# Nanobody substitutions against an Oligoflexales Hpt domain-containing protein

Target sequence: MLIEVDKELEDVFPVYIRNRQEDLMNLEISLERKDFDVLKQIGHKVAGNAAGYGLQDLGKFAKDLESSAADKKLDECQKLVVQMKDYIKGLELKFV

Starting nanobody (VHH): QVQLVESGGGLVQAGGSLRLSCAASGSIENVDQVGWYRQAPGKQRELVAAILYGDIKMYADSVKGRFTLSRDNAKNTVYLQMNSLKPEDTAVYYCNVRKEGNYWGQGTQVTVSS

The site combined a helical surface, including target Asp11, Pro14, Arg18 and Gln21, with a strand spanning Leu91 to Phe95. The nanobody's CDR2 lay across both and paired its backbone with the strand, while CDR1 and CDR3 formed salt bridges to the helical part. Numbering is sequential along each chain rather than by an antibody scheme.

All structures and outcomes were computed, and none was measured experimentally. Each mutant was compared with the reference, the best nanobody so far, which was initially the starting sequence.

## 1. Position 52

Leu52 to Asp in CDR2 was strongly disfavored by the calculation. Leucine had rested against target Phe13, Pro14 and Ile17, and the mutant could not be placed reliably. A carboxylate was probably costly to bury in this nonpolar patch.

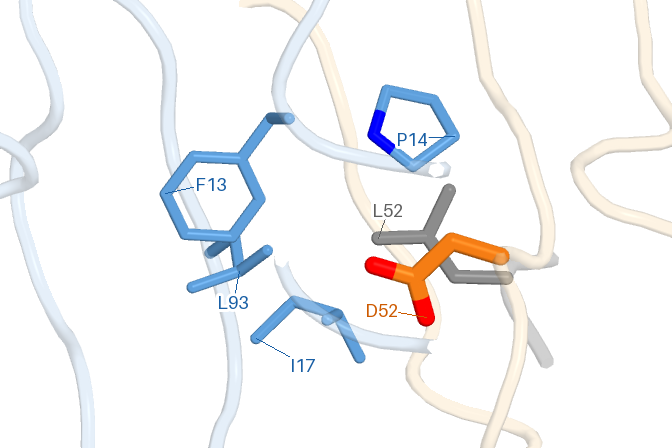
Leu52 to Asp overlaid on the reference pose, with the old side chain gray, the new one orange and target Phe13, Pro14 and Ile17 blue. These views use one predicted model apiece and draw its polar contacts as dashes; the text follows the consensus of the predictions, so the two can differ.

## 2. Position 54

The calculation favored Gly54 to Leu in CDR2, and this mutant became the reference. Glycine had only grazed target Gln21, whereas leucine packed against it. The added surface apparently outweighed the loss of backbone hydrogen bonds from binder Asn30 and Tyr53 to target Arg18 and Gln21, respectively.

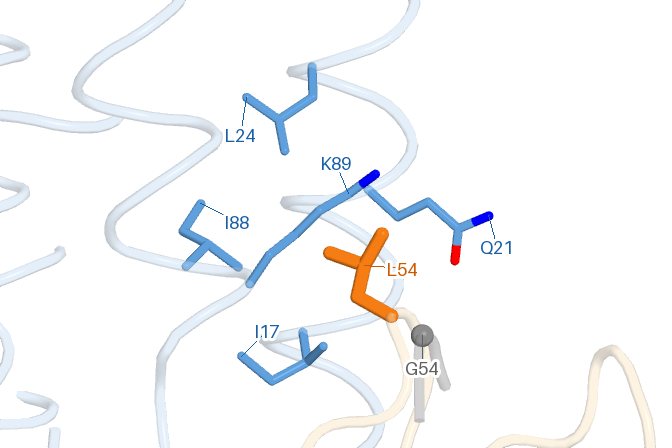
Gly54 to Leu beside target Gln21, Leu24 and Ile88.

## 3. Position 98

Arg98 to Leu in CDR3 was heavily disfavored. Arginine had held target Asp11 through a salt bridge and a hydrogen bond to its backbone. No dependable pose emerged, suggesting that leucine gave up these interactions without supplying an adequate replacement.

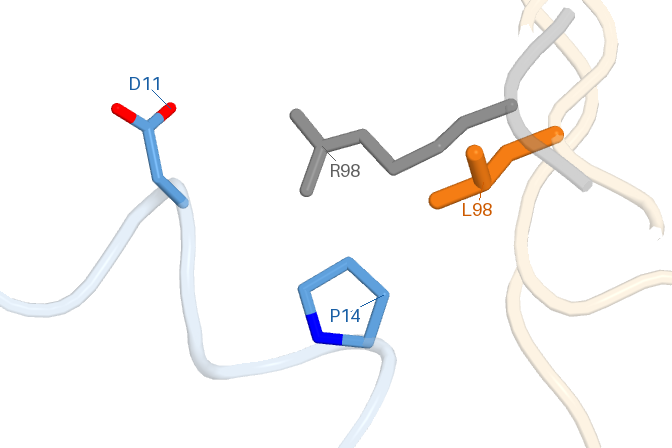
Arg98 to Leu near target Asp11 and Pro14.

## 4. Positions 56, 57 and 59

Together, Ile56 to Val, Lys57 to Gln and Tyr59 to Gly in CDR2 were strongly favored and were carried forward. Valine kept isoleucine's hydrophobic partners, target Ile17, Ile88, Leu91 and Leu93. Gln57 and Gly59 retained backbone hydrogen bonds with target Leu93, and Gln57 added one with Leu91, while the tyrosine's contact with target Glu92 disappeared.

Binder Leu54 now reached target Ile88 and Lys89, although binder Leu52 and Lys64 lost some packing. Smaller side chains may have let CDR2 settle along the target strand, but no single substitution could be credited.

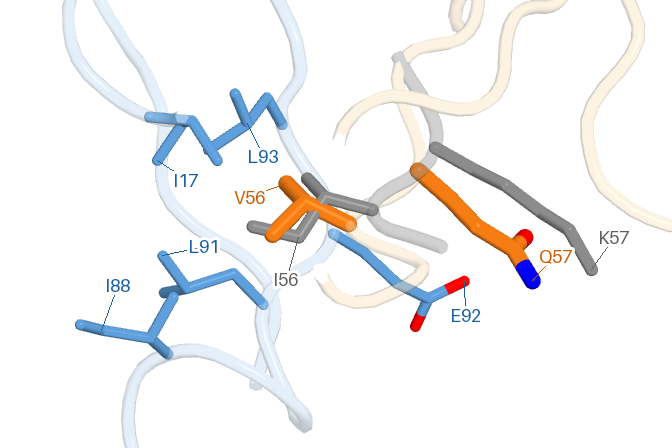
Ile56 to Val and Lys57 to Gln with target Ile17, Ile88, Leu91 and Leu93.

## 5. Positions 53, 54 and 98

The calculation strongly disfavored Tyr53 to Leu, Leu54 to Pro and Arg98 to Glu. The old residues had touched target Arg18, Gln21, Ile88, Lys89 and Asp11 between them, and the mutant's placement was uncertain. Glutamate may have repelled target Asp11, and proline may have distorted CDR2.

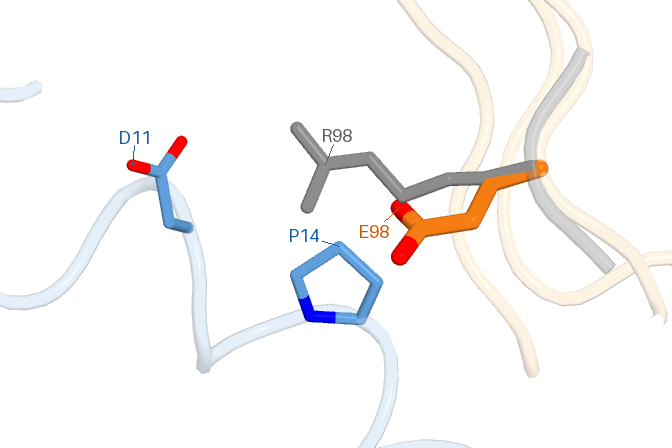
Arg98 to Glu overlaid on the reference pose near target Asp11 and Pro14.

## 6. Position 56

Val56 to Tyr was disfavored by a wide margin. Valine had nestled among target Ile17, Ile88, Leu91 and Leu93, and tyrosine yielded no credible complex. Since isoleucine had also fitted there, the large ring probably exceeded the available space.

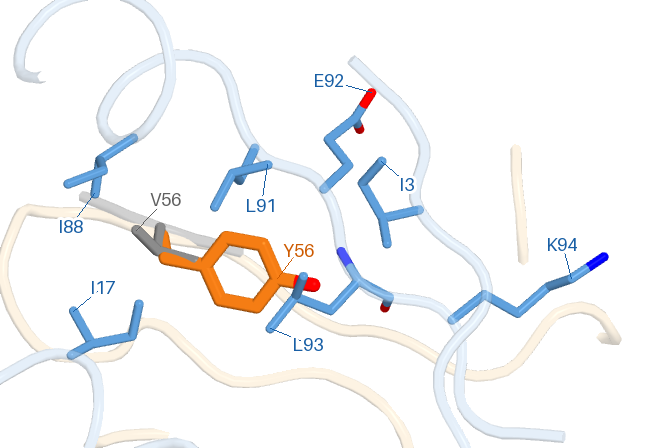
Val56 to Tyr superimposed on the reference pose among target Ile17, Ile88, Leu91 and Leu93.

## 7. Positions 53, 56 and 98

A mutant combining Tyr53 to Thr, Val56 to Leu and Arg98 to Tyr was strongly disfavored. Without a trustworthy pose, the cause stayed open. Threonine may have covered less of target Arg18 and Gln21, leucine may have fitted valine's pocket poorly, and tyrosine lacked the charge to pair with target Asp11.

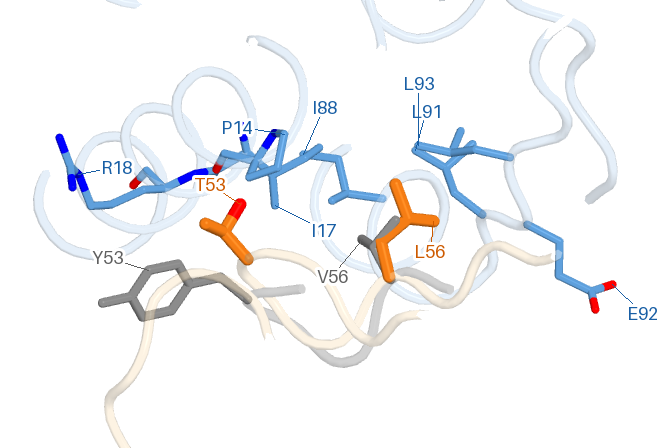
Val56 to Leu and Tyr53 to Thr laid onto the reference pose with target Ile17, Arg18 and Leu91.

## 8. Positions 58 and 98

Met58 to Asn with Arg98 to Lys was also heavily disfavored. Methionine had lain against target Leu93 and Phe95, an unpromising environment for a short polar amide. Lysine kept the charge but perhaps not arginine's hydrogen bonding to target Asp11. The modelled complex was too uncertain to check either idea.

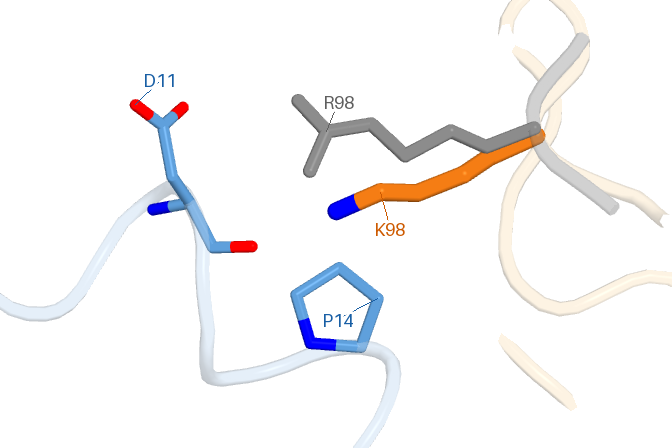
Arg98 to Lys overlaid on the reference pose beside target Asp11 and Pro14.

## 9. Positions 54, 98 and 100

The calculation sharply disfavored Leu54 to Gly, Arg98 to Asn and Glu100 to Asp. No reliable arrangement was found. Binder Glu100 had lacked a steady partner, so the likelier causes were removing leucine from target Gln21, Ile88 and Lys89, and arginine from target Asp11.

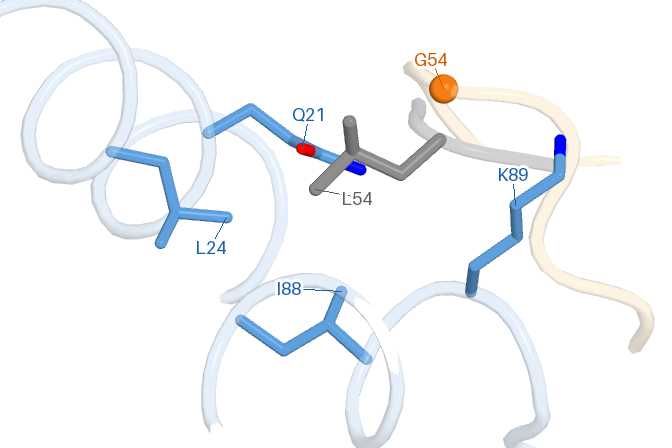
Leu54 to Gly with target Gln21, Leu24, Ile88 and Lys89.

## 10. Positions 32, 33 and 53

Asp32 to Ser and Gln33 to Leu in CDR1, with Tyr53 to Phe, were strongly disfavored. Leucine preserved the contact with target Pro14, and phenylalanine those with target Arg18 and Gln21, but serine lost aspartate's salt bridge to Arg18. Binder Arg98 also lost its bridge to target Asp11, and binder Leu54 left target Lys89. Losing both ion pairs without new packing plausibly explained the decline.

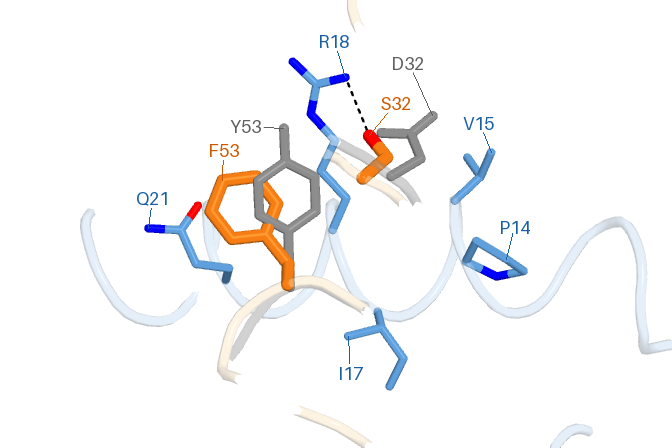
Tyr53 to Phe and Asp32 to Ser near target Pro14, Arg18 and Gln21.

## 11. Position 58

Met58 to Ile was disfavored. Isoleucine retained target Leu93 but missed Phe95, perhaps because its branched chain lacked methionine's reach. The nanobody shifted, gaining hydrogen bonds to target Glu10 and Arg18 while losing some packing by its own Asp32, Leu47 and Leu54.

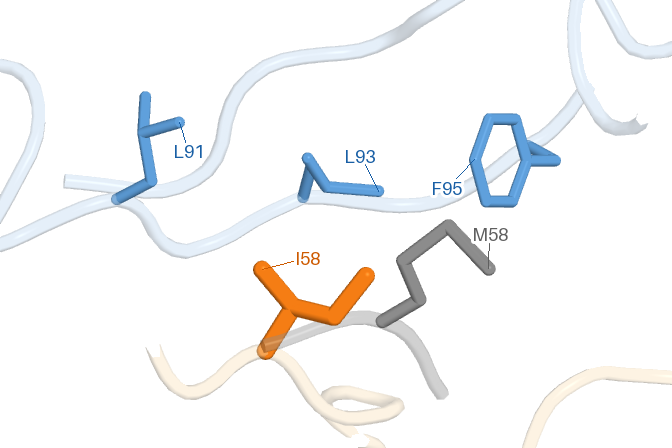
Met58 to Ile beside target Leu91, Leu93 and Phe95.

## 12. Positions 53 and 57

Tyr53 to Leu with Gln57 to Lys was favored by the calculation, giving a new reference. Leucine contacted target Arg18 and Gln21 as tyrosine had. The restored lysine kept the backbone bonds to target Leu91 and Leu93, so that pairing did not require glutamine. Binder Leu52 regained target Phe13 and binder Leu54 reached target Leu24, suggesting that the pair seated CDR2 more snugly.

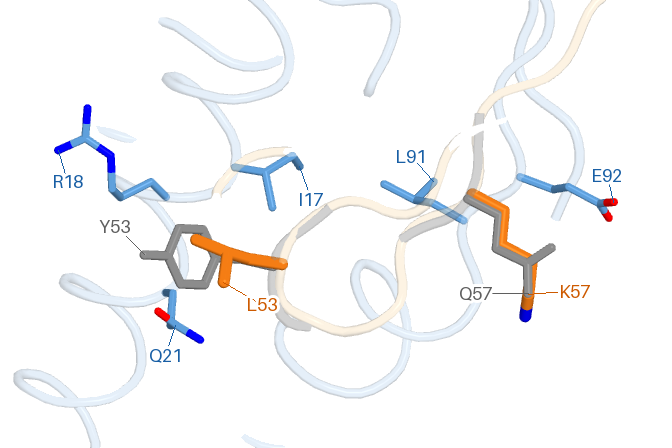
Gln57 to Lys and Tyr53 to Leu with target Arg18, Gln21, Leu91 and Glu92.

## 13. Positions 54, 55 and 57

Leu54 to Asp, Asp55 to Trp and Lys57 to His were strongly disfavored together. The pose was unresolved, but aspartate would have brought charge toward target Leu24 and Ile88, a likely penalty. Binder Asp55 had merely brushed target Lys89 and Leu91, and binder Lys57 had bonded through its backbone, so their replacements were harder to interpret.

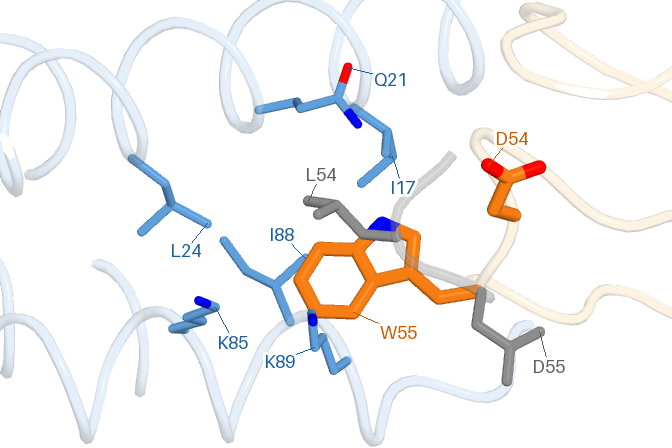
Leu54 to Asp and Asp55 to Trp overlaid on the reference pose near target Leu24, Ile88 and Lys89.

## 14. Positions 53, 59 and 98

The calculation heavily disfavored Leu53 to Gln, Gly59 to Asp and Arg98 to Tyr. It produced no convincing binding geometry. Possible causes included poorer packing against target Arg18 and Gln21, a new negative charge near target Glu92, and the missing salt bridge to target Asp11.

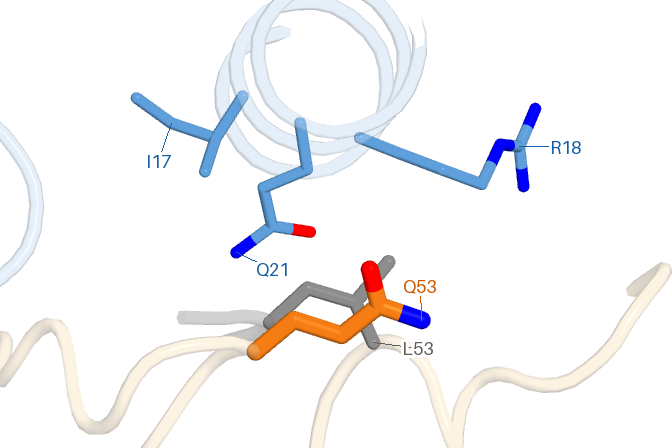
Leu53 to Gln beside target Ile17, Arg18 and Gln21.

## 15. Positions 54 and 55

Leu54 to Trp with Asp55 to Trp was strongly disfavored. Leucine had fitted among target Gln21, Leu24, Ile88 and Lys89, and the mutant could not be positioned with confidence. Adjacent indole rings may have overcrowded this surface.

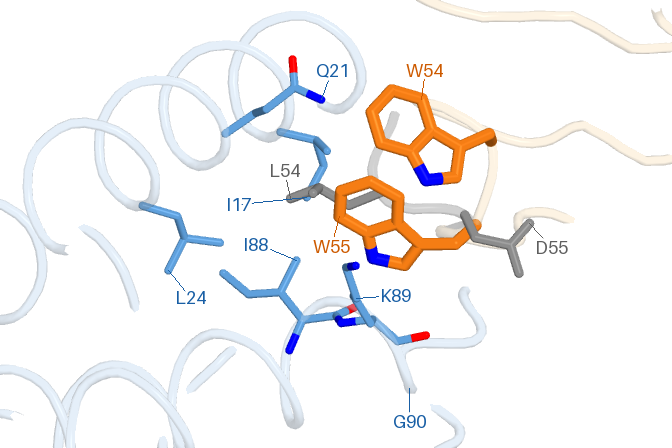
Leu54 to Trp and Asp55 to Trp laid onto the reference pose with target Gln21, Leu24, Ile88 and Lys89.

## 16. Positions 32, 57 and 98

Asp32 to Asn, Lys57 to Arg and Arg98 to Trp were neither clearly favored nor disfavored, and the reference was kept. The salt bridges to target Arg18 and Asp11 vanished, but tryptophan lay against target Pro14 and Val15, and arginine preserved the strand pairing. Binder Leu54 gained a backbone hydrogen bond with target Gly90, while framework Leu47 lost target Phe95. The new contacts may have offset the missing ion pairs.

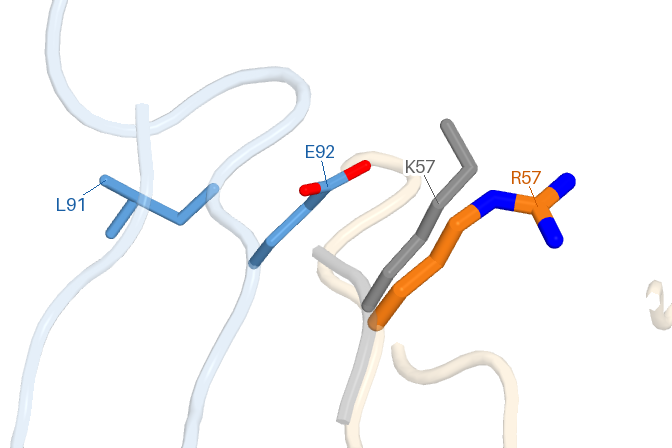
Lys57 to Arg near target Leu91 and Glu92.

## The final design and the target's preferences

The best design was mutant 12, which the calculation strongly favored over the start. It carried Tyr53 to Leu, Gly54 to Leu, Ile56 to Val and Tyr59 to Gly.

Final nanobody: QVQLVESGGGLVQAGGSLRLSCAASGSIENVDQVGWYRQAPGKQRELVAAILLLDVKMGADSVKGRFTLSRDNAKNTVYLQMNSLKPEDTAVYYCNVRKEGNYWGQGTQVTVSS

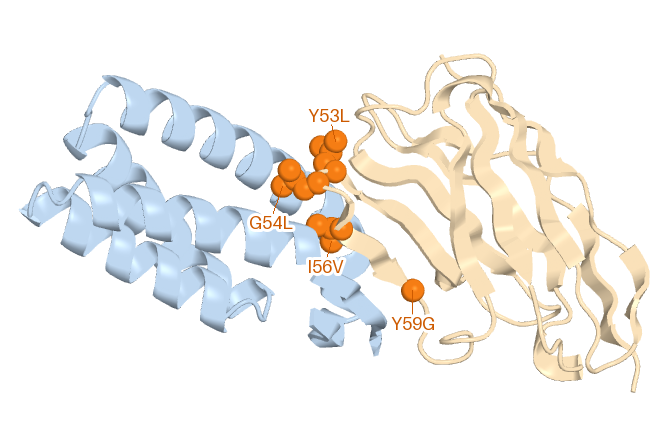
The final complex, with the target pale blue, the binder pale orange and side chains that differ from the start as orange spheres.

The predictions favored an interface carried by CDR2, with moderately sized hydrophobic side chains. Binder Leu52 covered target Phe13 and Pro14, binder Leu53 met target Arg18 and Gln21, and binder Leu54 extended to target Leu24 and Ile88. Compact valine suited position 56, and methionine was preferred to isoleucine at 58. Binder positions 57 and 59 paired with the target strand through their backbones, which persisted with several different side chains.

Around this core, binder Asp32, Asp61 and Arg98 complemented the charges of target Arg18, Lys94 and Asp11, respectively. Replacing Arg98 was tolerated only in the combination where tryptophan supplied new packing. The predictions argued against negative charge at binder position 52, a large ring at 56, and removing salt bridges without compensation. Charge or excess bulk at 54 also looked unfavorable, though that evidence came only from combined substitutions.